# Mutating an antibody Fv against a Phocaeicola sigma-70 region 2 protein

The target was an RNA polymerase sigma-70 region 2 domain-containing protein from Phocaeicola.

Target sequence: MDTTDDFDIKDLISELQANSKKAYTQLYNKYSALLYSFVFKLTKSDTLSQDIVQEAFIKIWINRKELSIDISIKSYLFHLVPNLQ

Starting Fv, with heavy (HC) and light (LC) chains each numbered sequentially: VH: DVQLQESGPSLVKPSQTLSLTCSVTGDSITYGDWSWIRKFPGNRLEYMGYVGYRGRTYYNPSLKSRISITRDTSKNQYYLDLNSVTTEDTATYYCANLDDDYWGQGTLVTVSA VL: DIVLTQSPATLSVTPGNSVSLSCRASQSVLFFLHWYQQKSHESPRLLIKFALLRDSGIPSRFSGSGSGTDFTLSINSVETEDFGMYFCQQDLSHPYTFGGGTKLEIK

This is the structural model for those sequences.
């Protein structure tokens, strides 16, 4: 996955803004487990952590047109976590 | 404020082409994906396809080469043509834009000899 | 094609009671799962988008949960205007598909 980066992060953001659900699925597959692990360290709750991860990814899709092409998707997702609590 | 209205025949004979028009007011069809969806007797819904920006189309493989969806942005209308219909094509046909949650009222088309 | 299986096919309820409707996908749709209500001779009406989010103007007694393959629409304290058909719909991948529906009827 990582060495076959068909989607550079800037390309990924651009494709998300063009409503690509394939690009969205690649984002989800790449970061969902990492974000879950981070959130679980904060919440100590499987159920709450799954909900927070889900809400973060829904927000990325809904707000995809407003993302900066220069932003790190990883940083954006991890930044959302404190605001979702 | 936005309205979609289906128009066309309510009765079509087998082997003919079913042709419907969706007239859109309150928003432009230039952008977005403008769909046709049908509901069979027994409440089964089928997504048929769309026409979008620059006339791009998607068609459900279940309809194969029988379906054509086109548009005329100057009239703010888009169209369904379904060829070689059979009685199994009897359904209520809706025009819709799922992303913005616009639906027409639906029109029943009966395919009968 | 992603198959959406709704259960039960019919749900009889006395107004005031709460109900849950199930939608199961044959493969993950993430949260690209939406719930519609359709009353007789009307167009579908969007209730819940992205599994969780009530559409504008939808009463708070409607709520959605789930992700991936298993989804639930909950109606707390069913009102007489809630009777009709309920469909789930996925738009993660083409062809977009609908569930077979659950008919909510008065007991």
């Amino acid at each position: 996955m990582d060495t076959t980066d068909d989607f550079d992060i800037k390309d990924l953001i651009s494709e998300l803004q063009a409503n690509s659900k394939k690009a969205y699925t690649q984002l989800y597959n790449k970061y969902s487990a990492l974000l879950y692990s981070f959130v679980f360290k904060l919440t100590k709750s499987d159920t709450l952590s799954q909900d927070i991860v889900q809400e973060a990814f829904i927000k990325i899709w809904i707000n995809r047109k407003e993302l900066s092409i220069d932003i790190s998707i990883k940083s954006y997702l991890f930044h959302l976590v404190p605001n979702l609590q | 404020d936005v309205q979609l209205q289906e128009s066309g025949p309510s009765l079509v004979k087998p082997s003919q082409t079913l042709s419907l028009t969706c007239s859109v007011t309150g928003d432009s069809i230039t952008y977005g994906d403008w769909s046709w969806i049908r509901k069979f007797p027994g409440n089964r819904l089928e997504y048929m396809g769309y026409v979008g920006y620059r006339g791009r189309t998607y068609y459900n493989p279940s309809l194969k080469s029988r379906i054509s969806i086109t548009r005329d942005t100057s009239k703010n209308q888009y169209y369904l043509d379904l060829n070689s219909v059979t009685t199994e094509d009897t359904a209520t046909y809706y025009c819709a834009n799922l992303d913005d949650d616009y639906w027409g009222q639906g029109t029943l088309v009966t395919v009968s000899a | 094609d992603i198959v959406l299986t709704q259960s039960p096919a019919t749900l009889s309820v006395t107004p005031g009671n709460s109900v849950s409707l199930s939608c199961r996908a044959s493969q993950s749709v993430l949260f690209f799962l939406h719930w519609y209500q359709q009353k007789s001779h009307e167009s579908p009406r969007l209730l819940i988008k992205f599994a969780l989010l009530r559409d504008s103007g939808i009463p708070s007694r409607f709520s959605g949960s789930g992700s991936g393959t298993d989804f639930t629409l909950s109606i707390n304290s069913v009102e007489t205007e809630d009777f009709g058909m309920y469909f789930c719909q996925q738009d993660l991948s083409h062809p977009y598909t609908f569930g077979g529906g659950t008919k909510l009827e008065i007991k």

All structures and effects on binding were computed rather than measured.

## Round 1: LC leucine 30 to phenylalanine, phenylalanine 31 to leucine, alanine 51 to phenylalanine, leucine 52 to phenylalanine

This variant's predicted affinity was far lower than that of the running best, the starting design. In CDR-L1, LC Leu30 had packed against target Tyr24 and Tyr28, and LC Phe31 against Gln54, Phe57 and Ile58. In CDR-L2, LC Leu52 had contacted target Gln54 and Ile58, while LC Ala51 only grazed Gln54. The variant had no reliable placement, perhaps because three new rings crowded the interface.

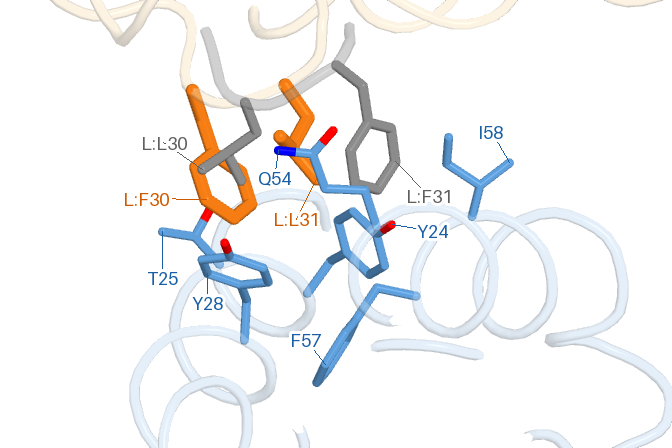
LC phenylalanine 31 to leucine and leucine 30 to phenylalanine near target Tyr24, Tyr28, Phe57 and Ile58, with old side chains gray, new ones orange and target residues blue. These views use one predicted model apiece and draw its polar contacts as dashes; the text follows the consensus of the predictions, so the two can differ.

## Round 2: LC valine 29 to aspartate, phenylalanine 31 to leucine, phenylalanine 32 to histidine, leucine 92 to arginine

Relative to the running best, these mutations seemed to strongly disfavor the modelled complex. LC Phe32 had packed against target Lys21, Tyr24 and Trp61. LC Leu92, in CDR-L3, had brushed target Lys21 and Thr25, and LC Val29 had made no lasting contact. No dependable binding geometry emerged. Histidine may have been too polar for the aromatic patch, or arginine repelled by the lysine.

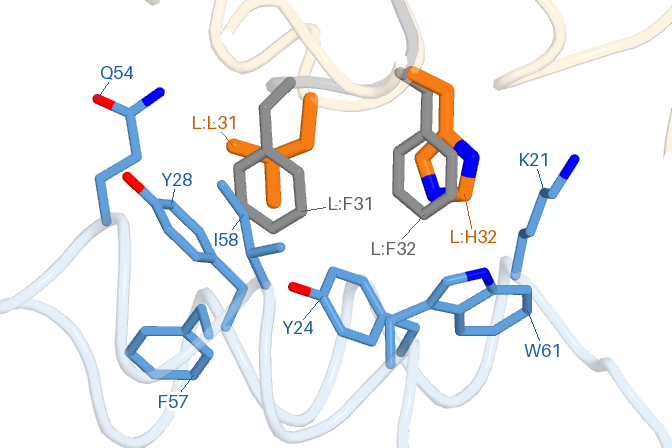
LC phenylalanine 31 to leucine and phenylalanine 32 to histidine, overlaid on the earlier pose near target Lys21, Tyr24, Ile58 and Trp61.

## Round 3: LC aspartate 91 to serine

Owing to this mutation, the complex was predicted to weaken. LC Asp91, in CDR-L3, had held target Lys21 through a backbone hydrogen bond and a salt bridge. Neutral serine kept only the hydrogen bond, so the lost charge pairing probably explained the decline.

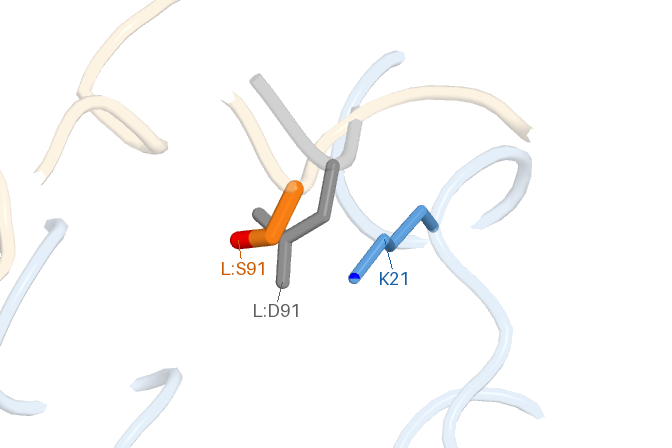
LC aspartate 91 to serine beside target Lys21.

## Round 4: LC phenylalanine 31 to methionine, phenylalanine 32 to tryptophan, aspartate 91 to glutamine, tyrosine 96 to tryptophan

This variant's computed affinity fell far below that of the running best, still the starting design. It replaced both CDR-L1 rings, removed the charge facing target Lys21 and enlarged LC Tyr96, which had only skimmed that lysine. Its position on the target was uncertain, and no single mutation could be blamed.

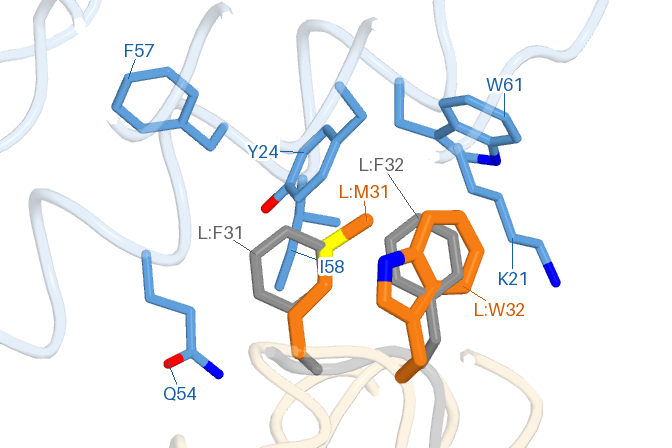
LC phenylalanine 31 to methionine and phenylalanine 32 to tryptophan near target Tyr24, Phe57, Ile58 and Trp61.

## Round 5: LC phenylalanine 50 to tyrosine

Relative to the running best, this mutation seemed to favor complex formation in the model. LC Phe50, in CDR-L2, had packed against target Ile58, Trp61 and Ile62. Tyrosine preserved all of this packing and gained a hydrogen bond to Trp61, plausibly through its added hydroxyl. The variant became the running best.

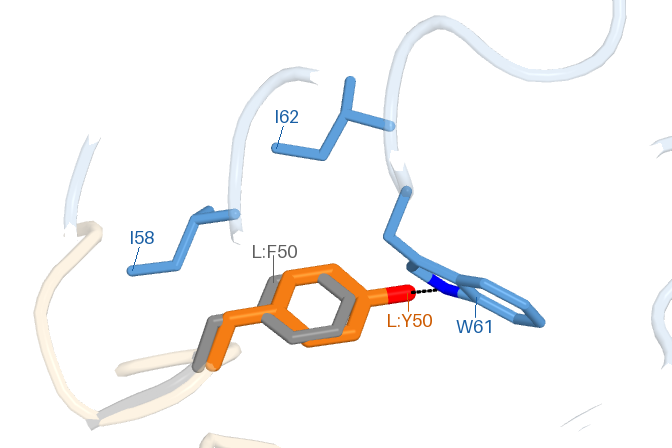
LC phenylalanine 50 to tyrosine against target Ile58, Trp61 and Ile62.

## Round 6: LC tyrosine 96 to phenylalanine

Owing to this mutation, the complex was predicted to weaken sharply. LC Tyr96, in CDR-L3, had scarcely reached target Lys21, yet without its hydroxyl the antibody could not be placed with confidence. So faint a contact did not explain the loss.

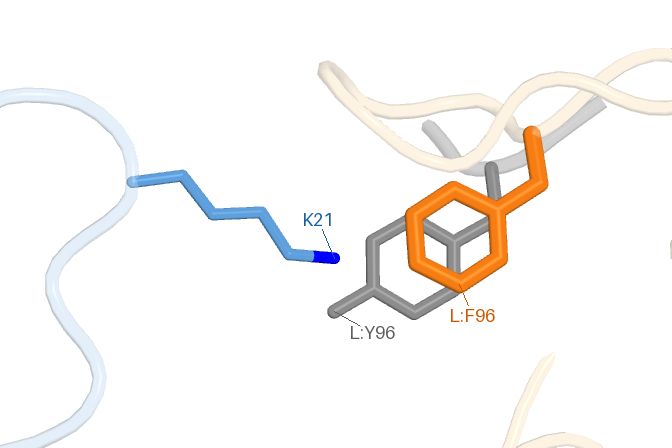
LC tyrosine 96 to phenylalanine near target Lys21.

## Round 7: LC tyrosine 96 to tryptophan

This variant's predicted affinity was much lower than that of the running best. Tryptophan grazed target Lys21 just as tyrosine had, so the contacts again gave no explanation. Both substitutions at LC position 96 suggested an indirect role for tyrosine, perhaps in supporting the loop or the pairing of HC with LC.

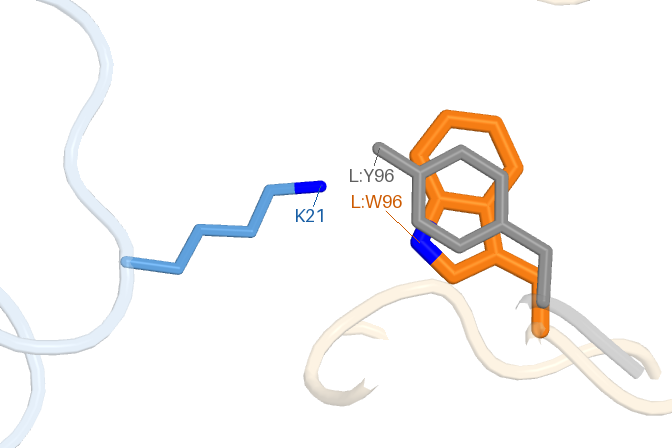
LC tyrosine 96 to tryptophan near target Lys21.

## Round 8: LC phenylalanine 32 to leucine, tyrosine 50 to lysine, leucine 52 to valine, leucine 92 to tryptophan

Relative to the running best, these mutations were predicted to strongly disfavor complex formation. They removed both rings that had packed on target Trp61 and introduced a charge where LC Tyr50 had met target Ile58 and Ile62. This probably suited the hydrophobic surface poorly, although the model offered no trustworthy arrangement to inspect.

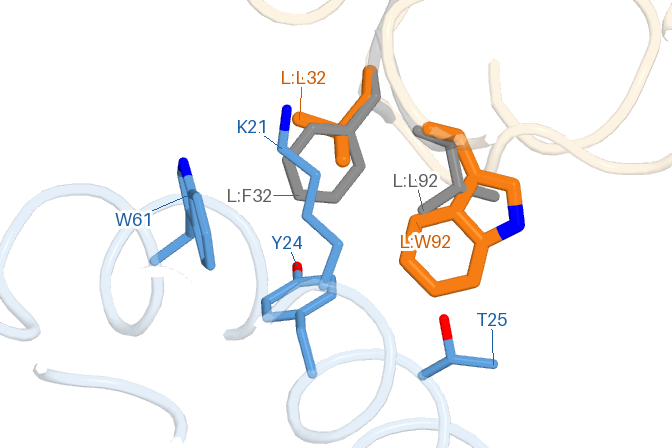
LC leucine 92 to tryptophan and phenylalanine 32 to leucine, overlaid on the earlier pose near target Lys21, Tyr24, Thr25 and Trp61.

## Round 9: LC phenylalanine 31 to leucine, phenylalanine 32 to tyrosine, leucine 52 to methionine, leucine 92 to aspartate

Owing to these mutations, the modelled complex weakened greatly. LC Phe31, which by then also reached target Tyr28, was changed along with two other packing residues. An aspartate near target Lys21 might have offered charge pairing, but no reliable pose formed and the cause remained unresolved.

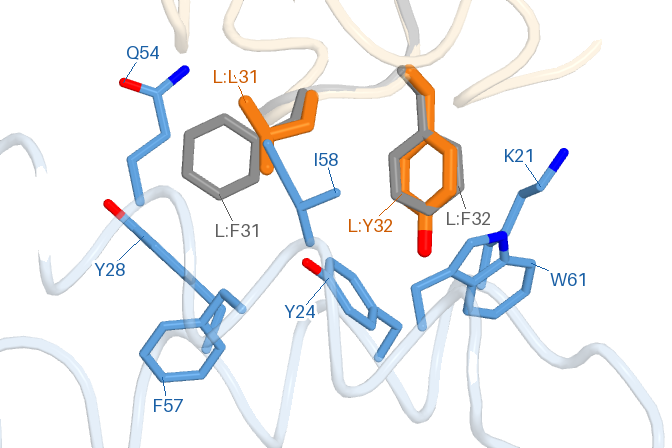
LC phenylalanine 31 to leucine and phenylalanine 32 to tyrosine, overlaid on the earlier pose near target Tyr24, Tyr28, Ile58 and Trp61.

## Round 10: LC leucine 30 to glutamate, tyrosine 50 to phenylalanine, leucine 52 to phenylalanine, leucine 53 to arginine

This variant's expected affinity was far below that of the running best. LC Leu30 had lain against target Tyr24, Thr25 and Tyr28, and LC Leu53 had brushed Ile58 and Ile62. Charges beside these largely nonpolar surfaces may have added to the cost of removing the LC Tyr50 hydroxyl. The binding geometry was left uncertain.

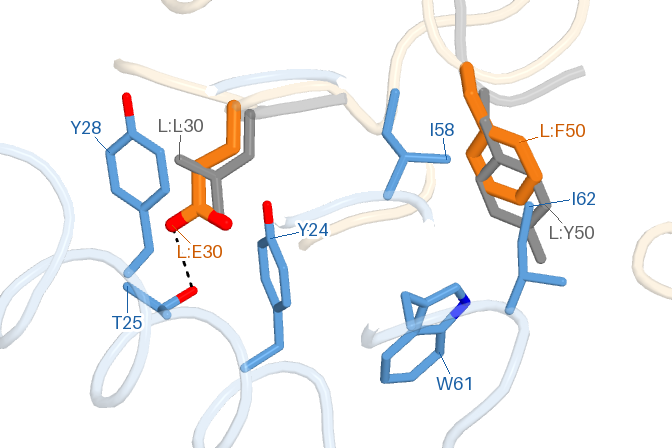
LC tyrosine 50 to phenylalanine and leucine 30 to glutamate near target Tyr24, Tyr28, Ile58 and Trp61.

## Round 11: LC phenylalanine 31 to isoleucine

Relative to the running best, this mutation seemed to favor the computed complex. Phenylalanine had packed against target Tyr28, Gln54, Phe57 and Ile58. Isoleucine kept Ile58 but exchanged the others for Tyr24 and Trp61, suggesting that a more compact side chain fitted better here. It was carried forward alongside LC Tyr50.

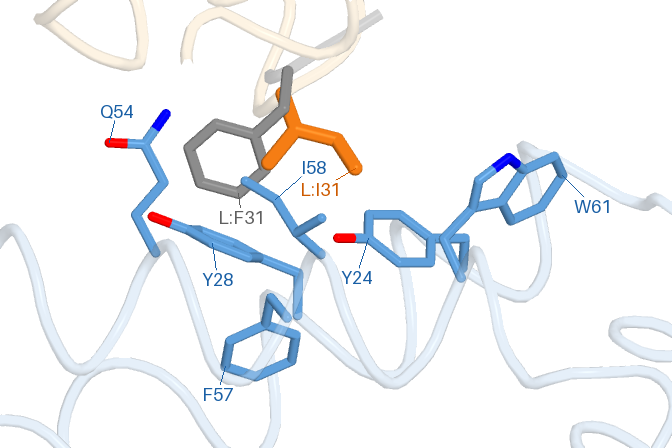
LC phenylalanine 31 to isoleucine among target Tyr24, Tyr28, Gln54, Phe57, Ile58 and Trp61.

## Round 12: LC leucine 30 to methionine, isoleucine 31 to valine, aspartate 91 to tyrosine, leucine 92 to glutamate

Owing to these mutations, the complex was predicted to weaken severely. Both CDR-L1 residues packing on target Tyr24 changed, and an uncharged ring replaced the salt-bridge partner of target Lys21. The neighboring glutamate apparently did not compensate, and no credible placement was found.

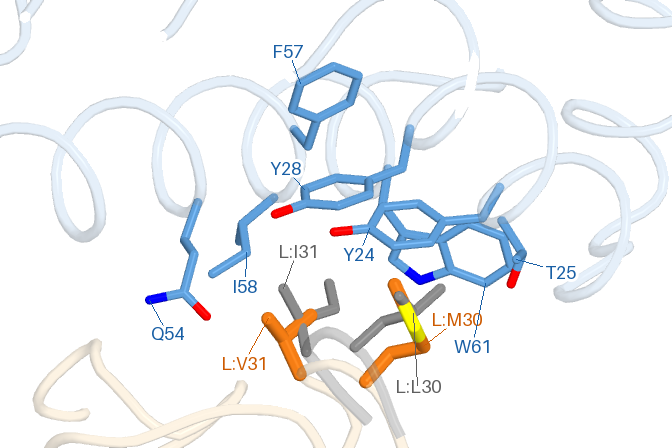
LC isoleucine 31 to valine and leucine 30 to methionine near target Tyr24, Tyr28, Ile58 and Trp61.

## Round 13: LC leucine 30 to isoleucine, isoleucine 31 to phenylalanine, tyrosine 50 to phenylalanine, leucine 52 to isoleucine

This variant's predicted affinity was lower than that of the running best. LC Ile30 and Ile52 kept the leucines' contacts. LC Phe31 returned to its earlier partners, and LC Phe50 lost the hydrogen bond to target Trp61. Reversing the two earlier gains was the likeliest cause.

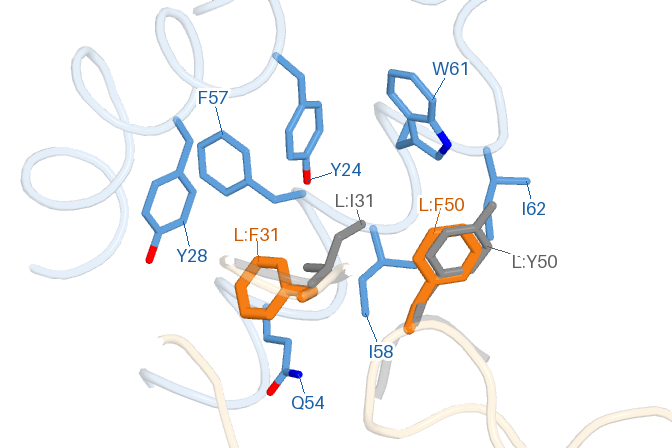
LC isoleucine 31 to phenylalanine and tyrosine 50 to phenylalanine near target Tyr24, Phe57, Ile58 and Trp61.

## Round 14: HC tyrosine 53 to glutamate and arginine 56 to lysine, LC isoleucine 31 to serine and leucine 92 to tyrosine

Relative to the running best, these mutations were predicted to favor complex formation. LC Ser31 gave up packing on target Tyr24 and Trp61, kept Ile58 and formed a hydrogen bond to Gln54. Where leucine had made only glancing contact, LC Tyr92 packed against target Lys21 and hydrogen-bonded to Thr25. Neither HC position, both in CDR-H2, steadily touched the target before or after.

The new interactions may have outweighed the loss of the salt bridge between LC Asp91 and target Lys21, although no mutation's contribution was isolated. All four were carried forward.

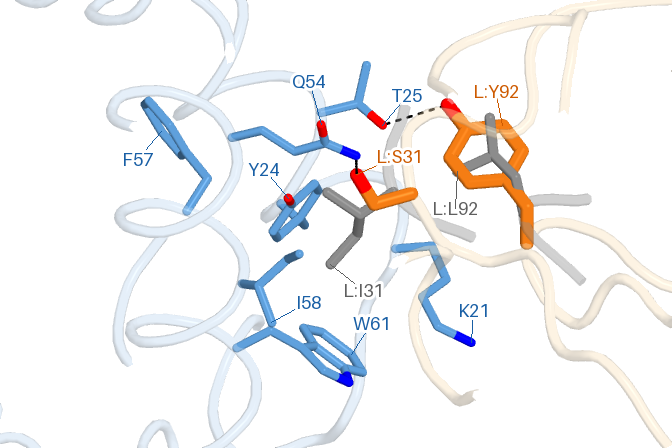
LC isoleucine 31 to serine and leucine 92 to tyrosine near target Lys21, Thr25, Gln54 and Ile58.

## Round 15: HC glutamate 53 to tyrosine, LC leucine 30 to proline, serine 31 to phenylalanine, tyrosine 50 to phenylalanine

Owing to these mutations, the modelled complex weakened greatly. The antibody shifted, and LC Pro30 retained only target Tyr28. LC Phe31 packed broadly but lost the hydrogen bond to target Gln54. LC Phe50 left target Ile58 and Ile62 for Lys21 and Tyr24, still touching Trp61 but without its hydrogen bond. HC Tyr53 made no steady contact. Proline and the bulkier ring at LC position 31 may have disturbed the fit of CDR-L1.

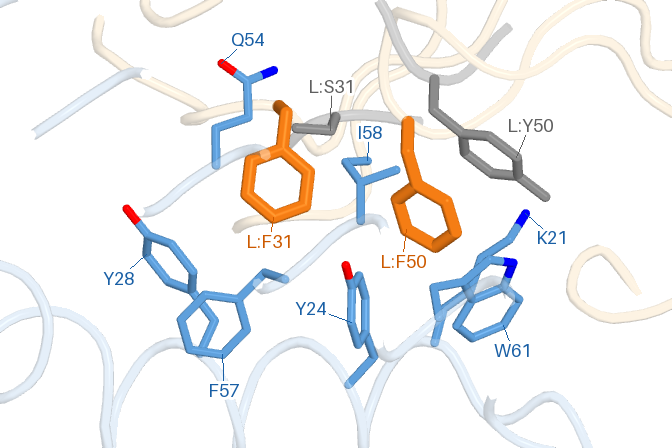
LC tyrosine 50 to phenylalanine and serine 31 to phenylalanine near target Lys21, Tyr24, Gln54, Ile58 and Trp61.

## The final design

The round 14 variant was the best overall, with a confidently modelled interface and far better predicted binding than the start. It carried HC Glu53 and Lys56 and LC Ser31, Tyr50 and Tyr92.

Final sequence: VH: DVQLQESGPSLVKPSQTLSLTCSVTGDSITYGDWSWIRKFPGNRLEYMGYVGERGKTYYNPSLKSRISITRDTSKNQYYLDLNSVTTEDTATYYCANLDDDYWGQGTLVTVSA VL: DIVLTQSPATLSVTPGNSVSLSCRASQSVLSFLHWYQQKSHESPRLLIKYALLRDSGIPSRFSGSGSGTDFTLSINSVETEDFGMYFCQQDYSHPYTFGGGTKLEIK

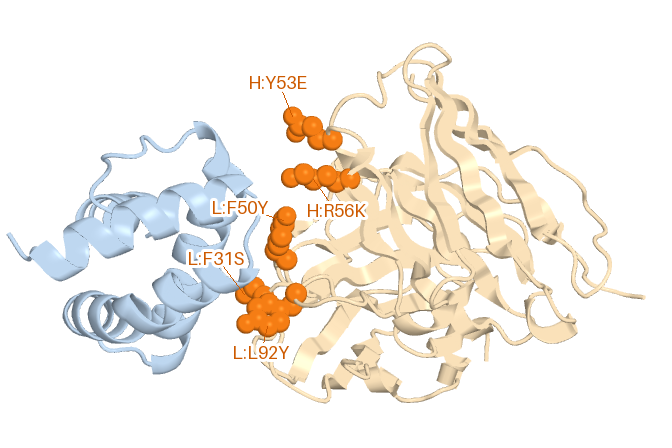
The whole final complex, with the target pale blue, the binder pale orange and side chains that differ from the start as orange spheres.

## What the target wants from a binder

The predictions favored an LC interface that combined hydrophobic packing with hydrogen bonds on the target's helices. LC Leu30 covered target Tyr24, Thr25 and Tyr28, LC Phe32 covered Lys21, Tyr24 and Trp61, and LC Leu52 and Leu53 met Ile58. LC position 50 preferred tyrosine, which packed on target Ile58, Trp61 and Ile62 and hydrogen-bonded to Trp61. LC position 31 appeared to prefer something smaller than phenylalanine: isoleucine helped alone, and serine succeeded within a combination.

Target Gln54 bonded to LC Ser31 and the backbone of LC Gly66, while target Lys21 and Thr25 suited LC Tyr92. LC Asp91 was preferable to serine, although the final design kept only its backbone hydrogen bond to target Lys21.

The predictions argued against replacing LC Tyr96, despite its minimal contact. On the weaker evidence of combined mutations, they also disfavored replacing LC Phe32, adding charges against the hydrophobic surface, placing proline at LC position 30 and changing several packing residues at once.